# Substitutions in a minibinder designed against a HEPN domain-containing protein

Target, a HEPN domain-containing protein from a Chloroflexota bacterium: MEGHRLQIQEELLLAKQSRIEGNEGRARVCARRAAGAAAQGYFQKVGYGDHTGNTLESLATLKSELDLPERVLRAIEFLLQRVDLDHNLPCDVDLIDEAAIVIQYLENGLKDQLSPDS

Starting binder, 92 residues: MRRRVRSLLREVELYARRVGDEFLRRQFERIKRAVERGQYGKAEQLIEEMLNAGYSLLKKIPETEPASKSWAADLIEELKDLLEAARAVARA

Structure prediction before any mutation:
């Protein structure tokens, strides 16, 4: 729990710093890793078995196993796709913002799961 | 520090598979073994070699293969982070 939260914070900080430095590639991989850490922490807390995969696997599992709001599902879809010259993604998608949407949703979900009795 | 190295190894592994280059795949296995043995100085050298090979590969991928270029570019960024993490452990 705390380890995943720390990782989320570190990756988001690195993503923002990389953007300031003009390194959008690093910003993208850091943003994906932040969302992946949130997914891994979520699965660990709700008892979804031993999900120790990488970022891409964790996000794919999140999409396939949860009934997600449309905006969160779309954010995950943006995070799972690569920026390349011939894909259909909008050129201006901000993966840091998309990662934040996923992270906030999962953290709120954990609060609801962990806090209803407390 | 060592947990971050292991986490980044998992990220690099999948990107290296997606790129599909045999040299990068073999180099990744050498890095993994060095880390397993606690040989972070050796791992650092091997990661630098993989990074150089990644840059060379990126230059060779034609513009008509944008997905391959994208995976190679992302692999390079993951490798840069892995190198930084491995250096931090080697200096500790």
């Amino acid at each position: 729990m705390e380890g995943h939260r720390l990782q989320i914070q570190e990756e988001l900080l690195l993503a923002k710093q990389s953007r300031i430095e003009g390194n959008e590639g690093r910003a993208r991989v850091c943003a994906r890793r932040a969302a992946g850490a949130a997914a891994q922490g979520y699965f660990q807390k709700v008892g979804y078995g031993d999900h120790t995969g990488n970022t891409l696997e964790s996000l794919a599992t999140l999409k396939s196993e949860l009934d997600l709001p449309e905006r969160v599902l779309r954010a995950i879809e943006f995070l799972l796709q690569r920026v390349d010259l011939d894909h259909n993604l909008p050129c201006d998608v901000d993966l840091i913002d998309e990662a934040a949407i996923v992270i906030q949703y999962l953290e709120n979900g954990l609060k609801d799961q962990l806090s209803p009795d407390s | 520090m060592r947990r971050r190295v292991r986490s980044l190894l998992r990220e690099v592994e999948l990107y290296a598979r997606r790129v599909g280059d045999e040299f990068l795949r073999r180099q990744f296995e050498r890095i993994k073994r060095a880390v397993e043995r606690g040989q972070y100085g050796k791992a650092e050298q091997l990661i630098e070699e993989m990074l150089n090979a990644g840059y060379s590969l990126l230059k060779k991928i034609p513009e008509t293969e944008p997905a391959s270029k994208s995976w190679a570019a992302d692999l390079i960024e993951e490798l840069k982070d892995l190198l930084e993490a491995a250096r931090a452990v080697a200096r500790a």

The site on the target includes an arginine-rich helical surface (Gly25, Arg26, Arg28, Val29, Arg32, Arg33), the neighbouring helix carrying Gln7 and Glu11, the stretch from Gly53 to Glu57, and the region around Arg82. The binder meets it with helices 1 and 4. Nothing here is measured: all structures and effects on binding are computed. Each trial is compared with the parent sequence, the best design up to that point. Substituted residues always belong to the binder.

(1) Aspartate is placed at position 66 in helix 4, where proline packs against target Leu85. The predicted affinity of this variant holds steady, and the parent sequence stays. Asp66 only grazes Leu85, which suggests that the proline's packing contributes little.

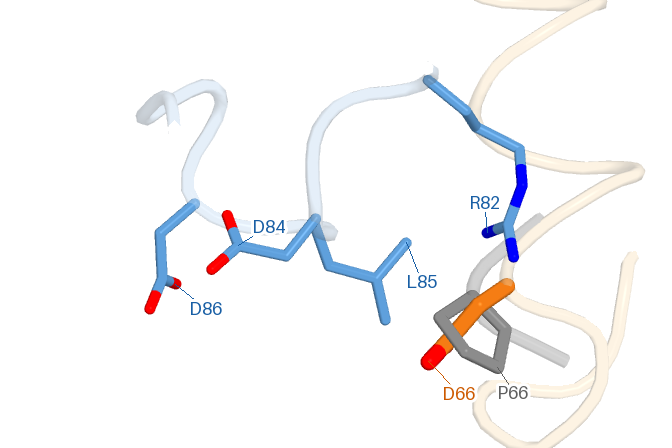
Aspartate in place of Pro66 near target Asp84 and Leu85, with the old side chain gray, the new one orange and target residues blue. These views use one predicted model apiece and draw its polar contacts as dashes; the text follows the consensus of the predictions, so the two can differ.

(2) This trial puts glycine in place of Leu8, which rests on target Arg33 from helix 1, and methionine in place of Lys80, which brushes target Asn23 from helix 4. In silico, the pair looks like a major downgrade and is discarded. No reliable complex is obtained. Glycine removes the packing and tends to destabilize helices, a plausible cause, although Met80 is not tested separately.

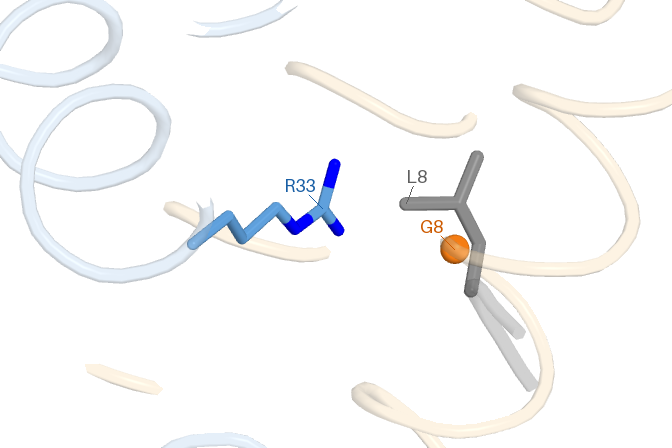
Glycine in place of Leu8, beside target Arg33.

(3) Helix 4 receives aspartate in place of Trp71 and lysine in place of Glu77. The tryptophan packs against target Leu56 and Arg82; the glutamate hydrogen-bonds to target Asn23 and lies on Gly25, Arg26 and Val29. The predicted consequence is greatly weakened binding, so neither is kept. The variant has no convincing placement. Losing a broad aromatic surface or bringing positive charge toward Arg26 could each be responsible.

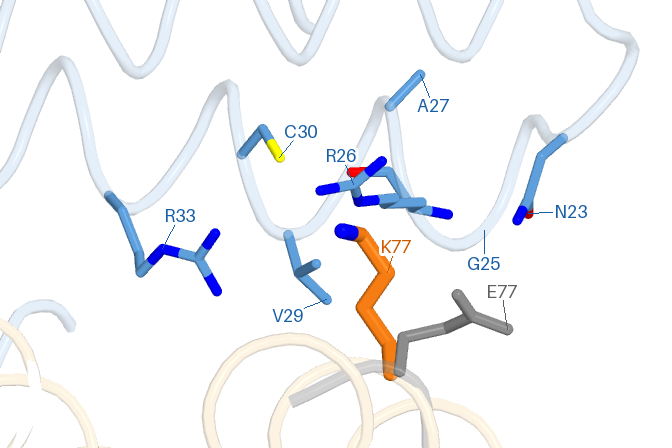
Lysine in place of Glu77, laid onto the parent's pose near target Gly25, Arg26 and Val29.

(4) Valine replaces Pro66, which contacts target Leu85, and phenylalanine replaces Glu78, which forms a salt bridge from helix 4 to target Arg33. This variant is predicted to bind far less tightly than the parent sequence and is dropped. Its position on the target is uncertain. Since position 66 tolerates aspartate, suspicion falls on the exchange of a salt bridge for a bulky ring, though valine may contribute.

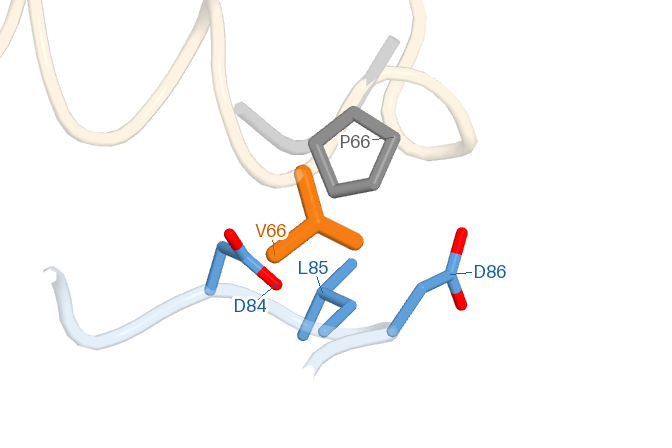
Valine in place of Pro66, laid onto the parent's pose near target Asp84, Leu85 and Asp86.

(5) Arginine is tried in place of Pro66, the neighbour of target Leu85. The computed affinity is essentially unchanged, and the parent sequence stands. Arg66 packs against target Asn88 instead. With either charge tolerated, this position appears to be peripheral.

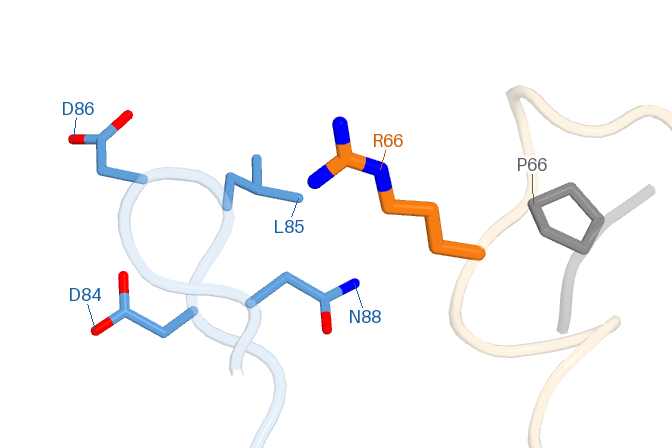
Arginine in place of Pro66, near target Leu85 and Asn88.

(6) Adjacent charges in helix 1 are reversed, with glutamate in place of Arg10 and lysine in place of Glu11. The arginine skims target Asn54. The glutamate packs against target Arg33, Asn54 and Thr55 and hydrogen-bonds to the threonine's side chain and backbone. Modelling indicates a severe downgrade, and both are rejected. No dependable binding geometry emerges. Lysine cannot accept the glutamate's hydrogen bonds and would probably repel Arg33, but its effect is not isolated.

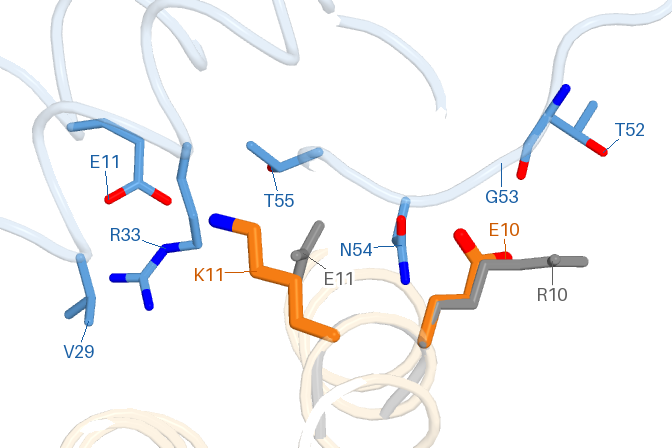
Glutamate in place of Arg10 and lysine in place of Glu11, laid onto the parent's pose near target Arg33, Asn54 and Thr55.

(7) Arginine replaces Glu63, a loop residue in marginal contact with target Leu85, and valine replaces Asp74. From helix 4, that aspartate forms salt bridges with target Arg28, Arg32 and Arg82 and touches Val29. The result is weakened predicted binding, and the parent sequence is retained. The complex is not modelled with confidence. Removal of a carboxylate from the arginine cluster is the likelier cause.

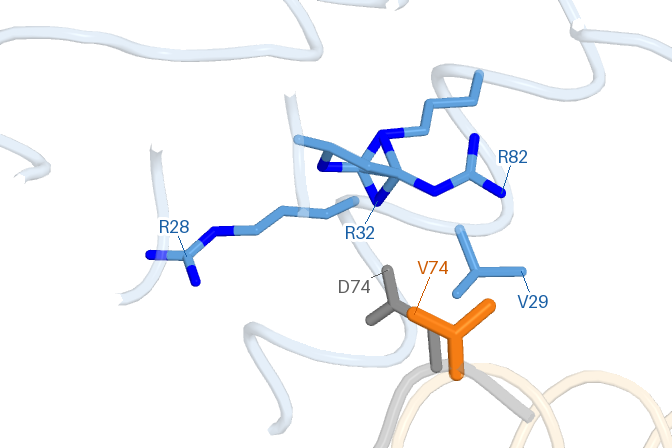
Valine in place of Asp74, among target Arg28, Val29, Arg32 and Arg82.

(8) Methionine takes the place of Ser7 in helix 1, and glutamate that of Ala67 in helix 4. The old residues lightly touch target Gln7 and Asp84, respectively. The variant is predicted to bind more tightly and becomes the parent sequence. Met7 grazes target Gln7, Glu11 and Arg33, Glu67 has no persistent partner, and binder Glu77 loses its hydrogen bond to target Asn23. These contacts do not explain the gain.

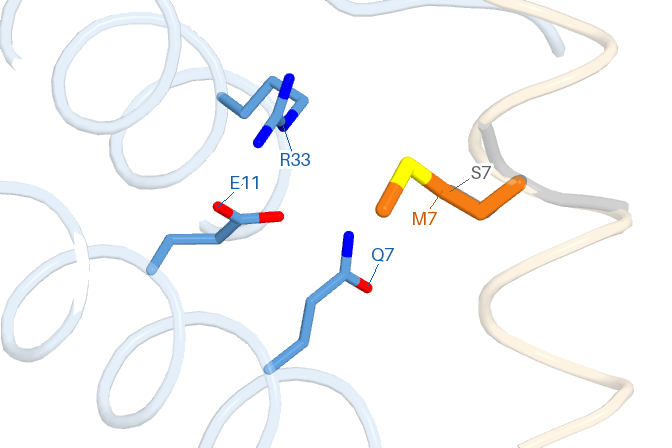
Methionine in place of Ser7, near target Gln7, Glu11 and Arg33.

(9) This trial has methionine in place of Arg10, which brushes target Gly53 and Asn54, and histidine in place of Lys69, a helix 4 residue without stable target contact. The predicted affinity declines, and neither is adopted. Met10 packs against Gly53, while His69 finds no partner. Binder Glu78 gains packing on target Val29, but binder Glu11 loses its packing on target Arg33, and binder Ser70 its hydrogen bond to the target Val83 backbone. These indirect losses may outweigh the new packing.

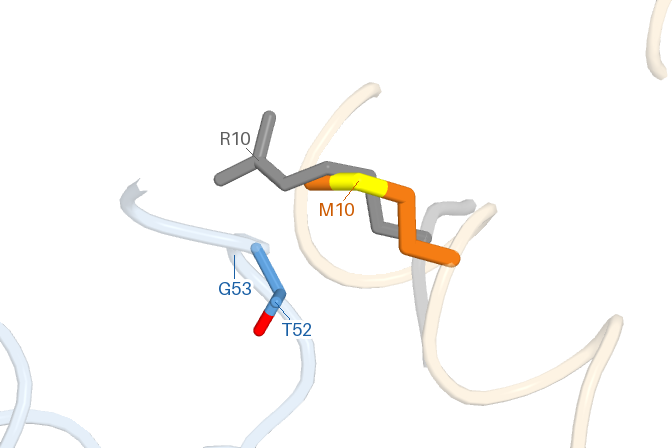
Methionine in place of Arg10, beside target Thr52 and Gly53.

(10) Helix 1 receives lysine in place of Arg10, which lies at the edge of target Gly53 and Asn54, and aspartate in place of Tyr15, which hydrogen-bonds to target Arg32 and packs against Leu56. Computationally this is a large downgrade, and it is set aside. No trustworthy pose results. Lysine preserves the charge, so the lost aromatic cover over Leu56 is the more probable, though unproven, explanation.

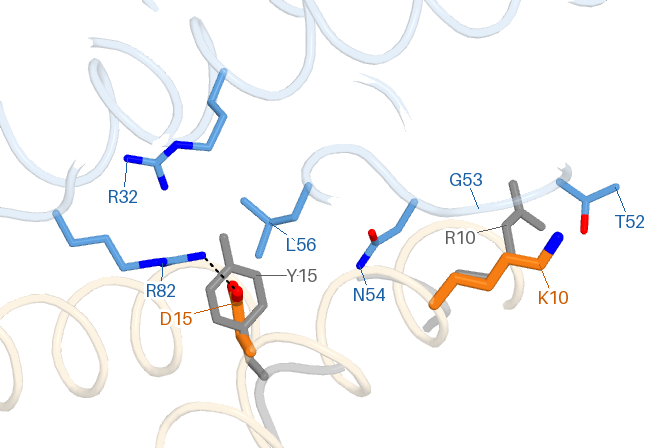
Lysine in place of Arg10 and aspartate in place of Tyr15, near target Arg32, Gly53, Asn54 and Leu56.

(11) Lysine replaces Pro66, now just touching target Asp84, and isoleucine replaces Glu77, which lies against target Gly25 and Val29. The modelled consequence is greatly strengthened binding, and both enter the parent sequence. Lys66 has no steady contact, while Ile77 packs against Gly25, Val29 and also Arg26. A branched hydrocarbon plausibly suits the patch formed by glycine, valine and the arginine's aliphatic stem, although neither substitution is tested alone.

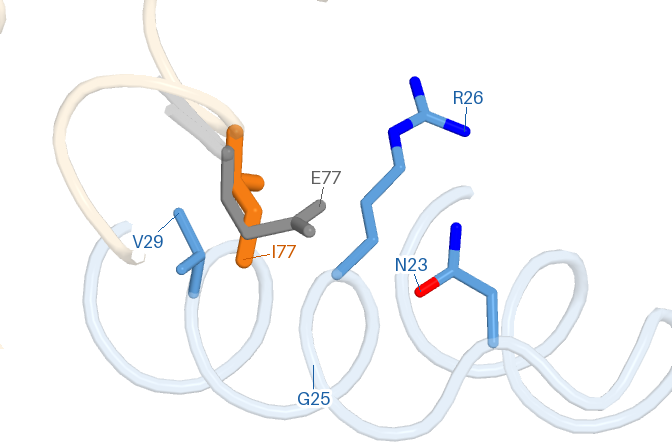
Isoleucine in place of Glu77, near target Gly25, Arg26 and Val29.

(12) Phenylalanine alone is introduced in place of Leu8, which packs against target Arg33. The variant is expected to bind much less tightly than the parent sequence and is not kept. It cannot be placed reliably on the target. Together with the glycine variant, this suggests a space suited to leucine's size and shape, which a rigid ring may overfill.

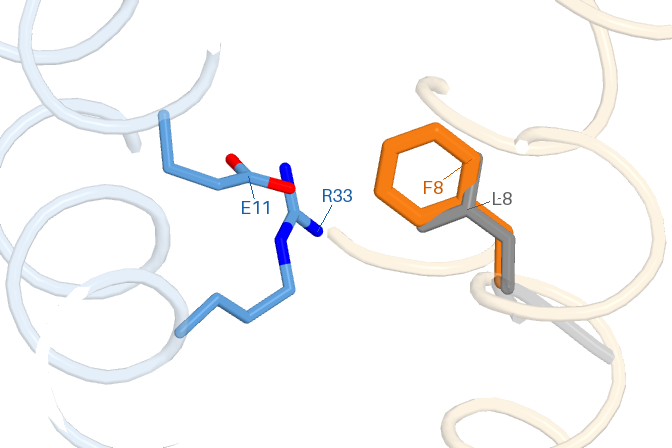
Phenylalanine in place of Leu8, laid onto the parent's pose near target Glu11 and Arg33.

(13) Leucine replaces Arg10, which skims target Thr52, Gly53 and Asn54, and aspartate replaces Glu78, which packs on target Val29 and pairs with Arg33. The predicted affinity falls steeply, leaving the parent sequence in place. No well-defined complex is found. The shorter acid may not reach Arg33, but every variant lacking Arg10 also fares worse, so the cause remains ambiguous.

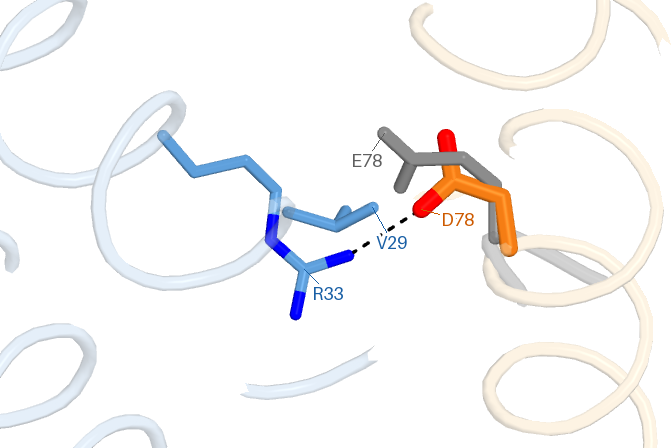
Aspartate in place of Glu78, near target Val29 and Arg33.

(14) Glutamine stands in place of Asp74, here salt-bridged to target Arg32 and Arg82, and leucine in place of Ile77, which covers target Gly25, Arg26 and Val29. In silico the pair looks like a downgrade and is rejected. Gln74 hydrogen-bonds to Arg32 and packs on target Val83, Leu77 retains only Val29, and binder Ser70 gains packing on Arg82. Both the lost charge and the reduced coverage may matter.

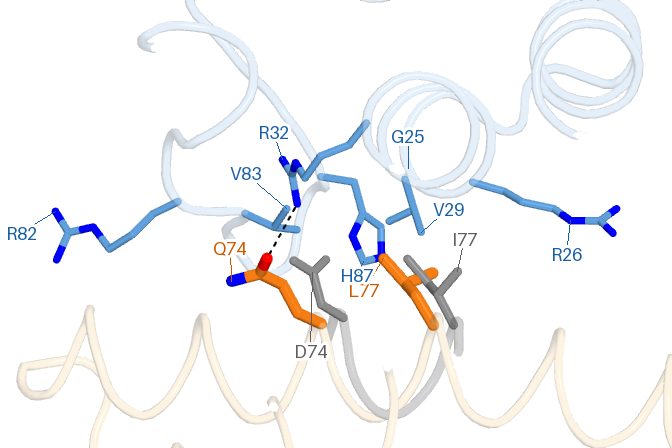
Glutamine in place of Asp74 and leucine in place of Ile77, near target Arg26, Val29, Arg32 and Arg82.

(15) Asparagine replaces both Arg3 and Leu14 in helix 1. The arginine grazes target Gly3 and Gln7, and the leucine packs against target Asn54 and Leu56. Predicted binding is preserved, and the parent sequence is unchanged. Asn3 has no lasting contact and Asn14 keeps only Asn54, but binder Arg18 now packs on Leu56, perhaps compensating.

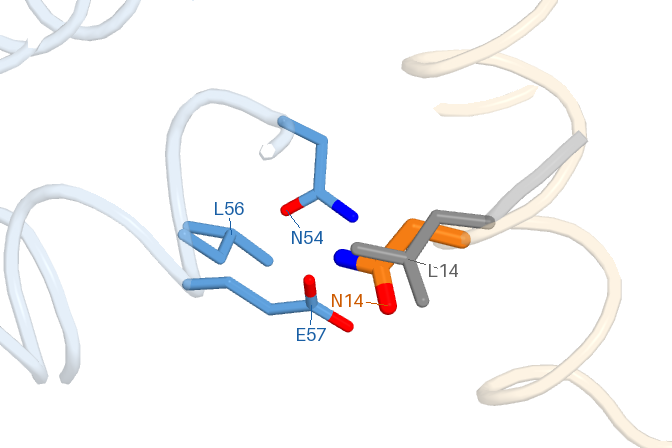
Asparagine in place of Leu14, near target Asn54, Leu56 and Glu57.

(16) Glutamate is tried in place of Leu14, which lies on target Asn54 and Leu56. This variant is predicted to bind more tightly and becomes the parent sequence. Glu14 keeps both contacts despite sitting near the like charge of target Glu57. Binder Arg10, Arg18 and Glu67 gain packing on target Gly53, Leu56 and Arg82, respectively. Glutamate is longer than asparagine and may preserve the packing while steadying the arginines on adjacent helical turns.

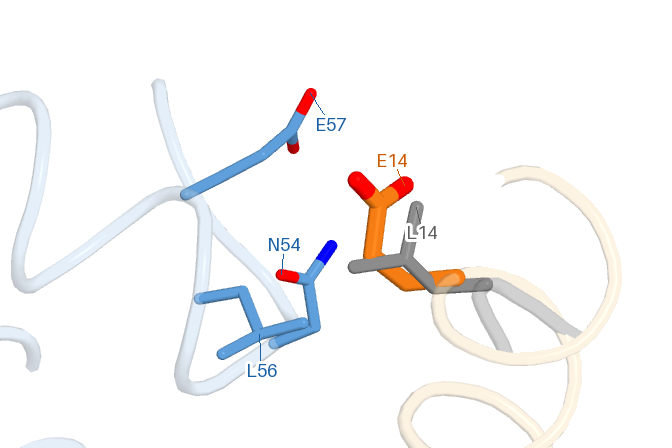
Glutamate in place of Leu14, near target Asn54, Leu56 and Glu57.

(17) Leucine replaces Arg4 in helix 1, which forms a salt bridge with target Glu11 while lying near Arg26 and Arg33. Phenylalanine replaces Lys66, which now packs against target Asp84. The computed affinity declines sharply, and neither is retained. Both new side chains lack steady contacts, and binder Leu8 loses its packing on Arg33. Given the earlier tolerance at position 66, the lost salt bridge is the likelier cause, though phenylalanine is not cleared.

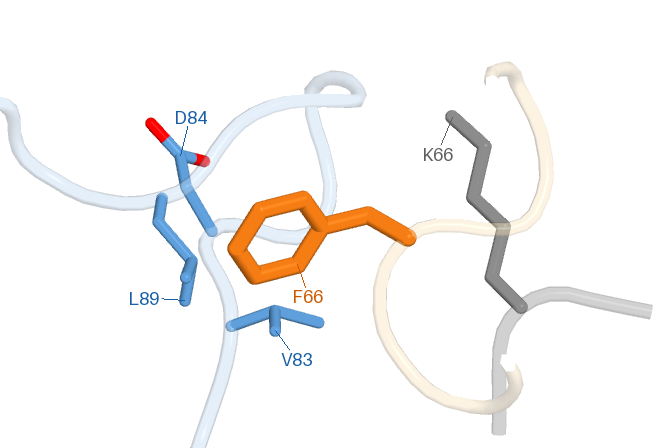
Phenylalanine in place of Lys66, near target Val83, Asp84 and Leu89.

The best design overall is that of trial 16, which carries Met7, Glu14, Lys66, Glu67 and Ile77. Its interface is modelled with confidence, and it is predicted to bind far better than the starting binder.

Final sequence: MRRRVRMLLREVEEYARRVGDEFLRRQFERIKRAVERGQYGKAEQLIEEMLNAGYSLLKKIPETEKESKSWAADLIIELKDLLEAARAVARA

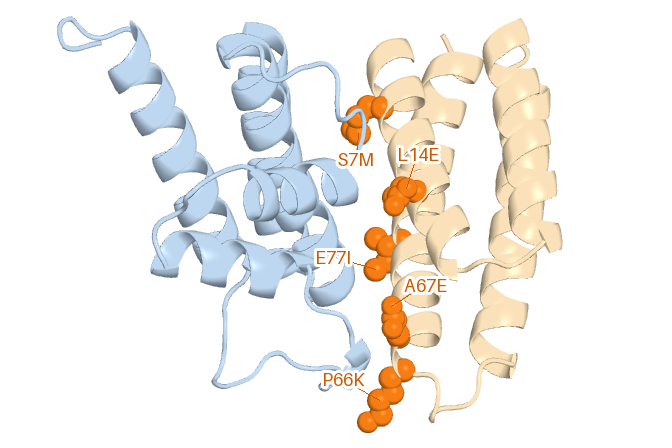
The final complex, with the target pale blue, the binder pale orange and side chains that differ from the start as orange spheres.

For this target, the predictions favor a helix 4 that presents acids to the arginine cluster: Asp74 to target Arg28 and Arg32, Glu78 to Arg33, Asp81 (never varied) to Arg26 and Arg33, and Glu67 to Arg82. Among these charges, isoleucine at position 77 appears to suit the target's Gly25 and Val29 patch, and the aromatic rings of binder Tyr15 and Trp71 cover target Leu56.

On helix 1, they favor Arg4 opposite target Glu11, a leucine-sized residue at position 8 against target Arg33, and the binder's own Glu11 hydrogen-bonded to target Thr55. Arg10 and Glu14 are preferred along the target's Gly53 to Leu56 stretch. Binder position 66 accepts either charge.

The changes to avoid are a ring or glycine at position 8, neutralizing, shortening or reversing the acids that face the target's arginines, and exchanging the aromatic residues for aspartate. Most of these preferences are inferred from paired substitutions; only the predicted cost of phenylalanine at position 8, the benefit of glutamate at 14 and the tolerance at 66 rest on single ones.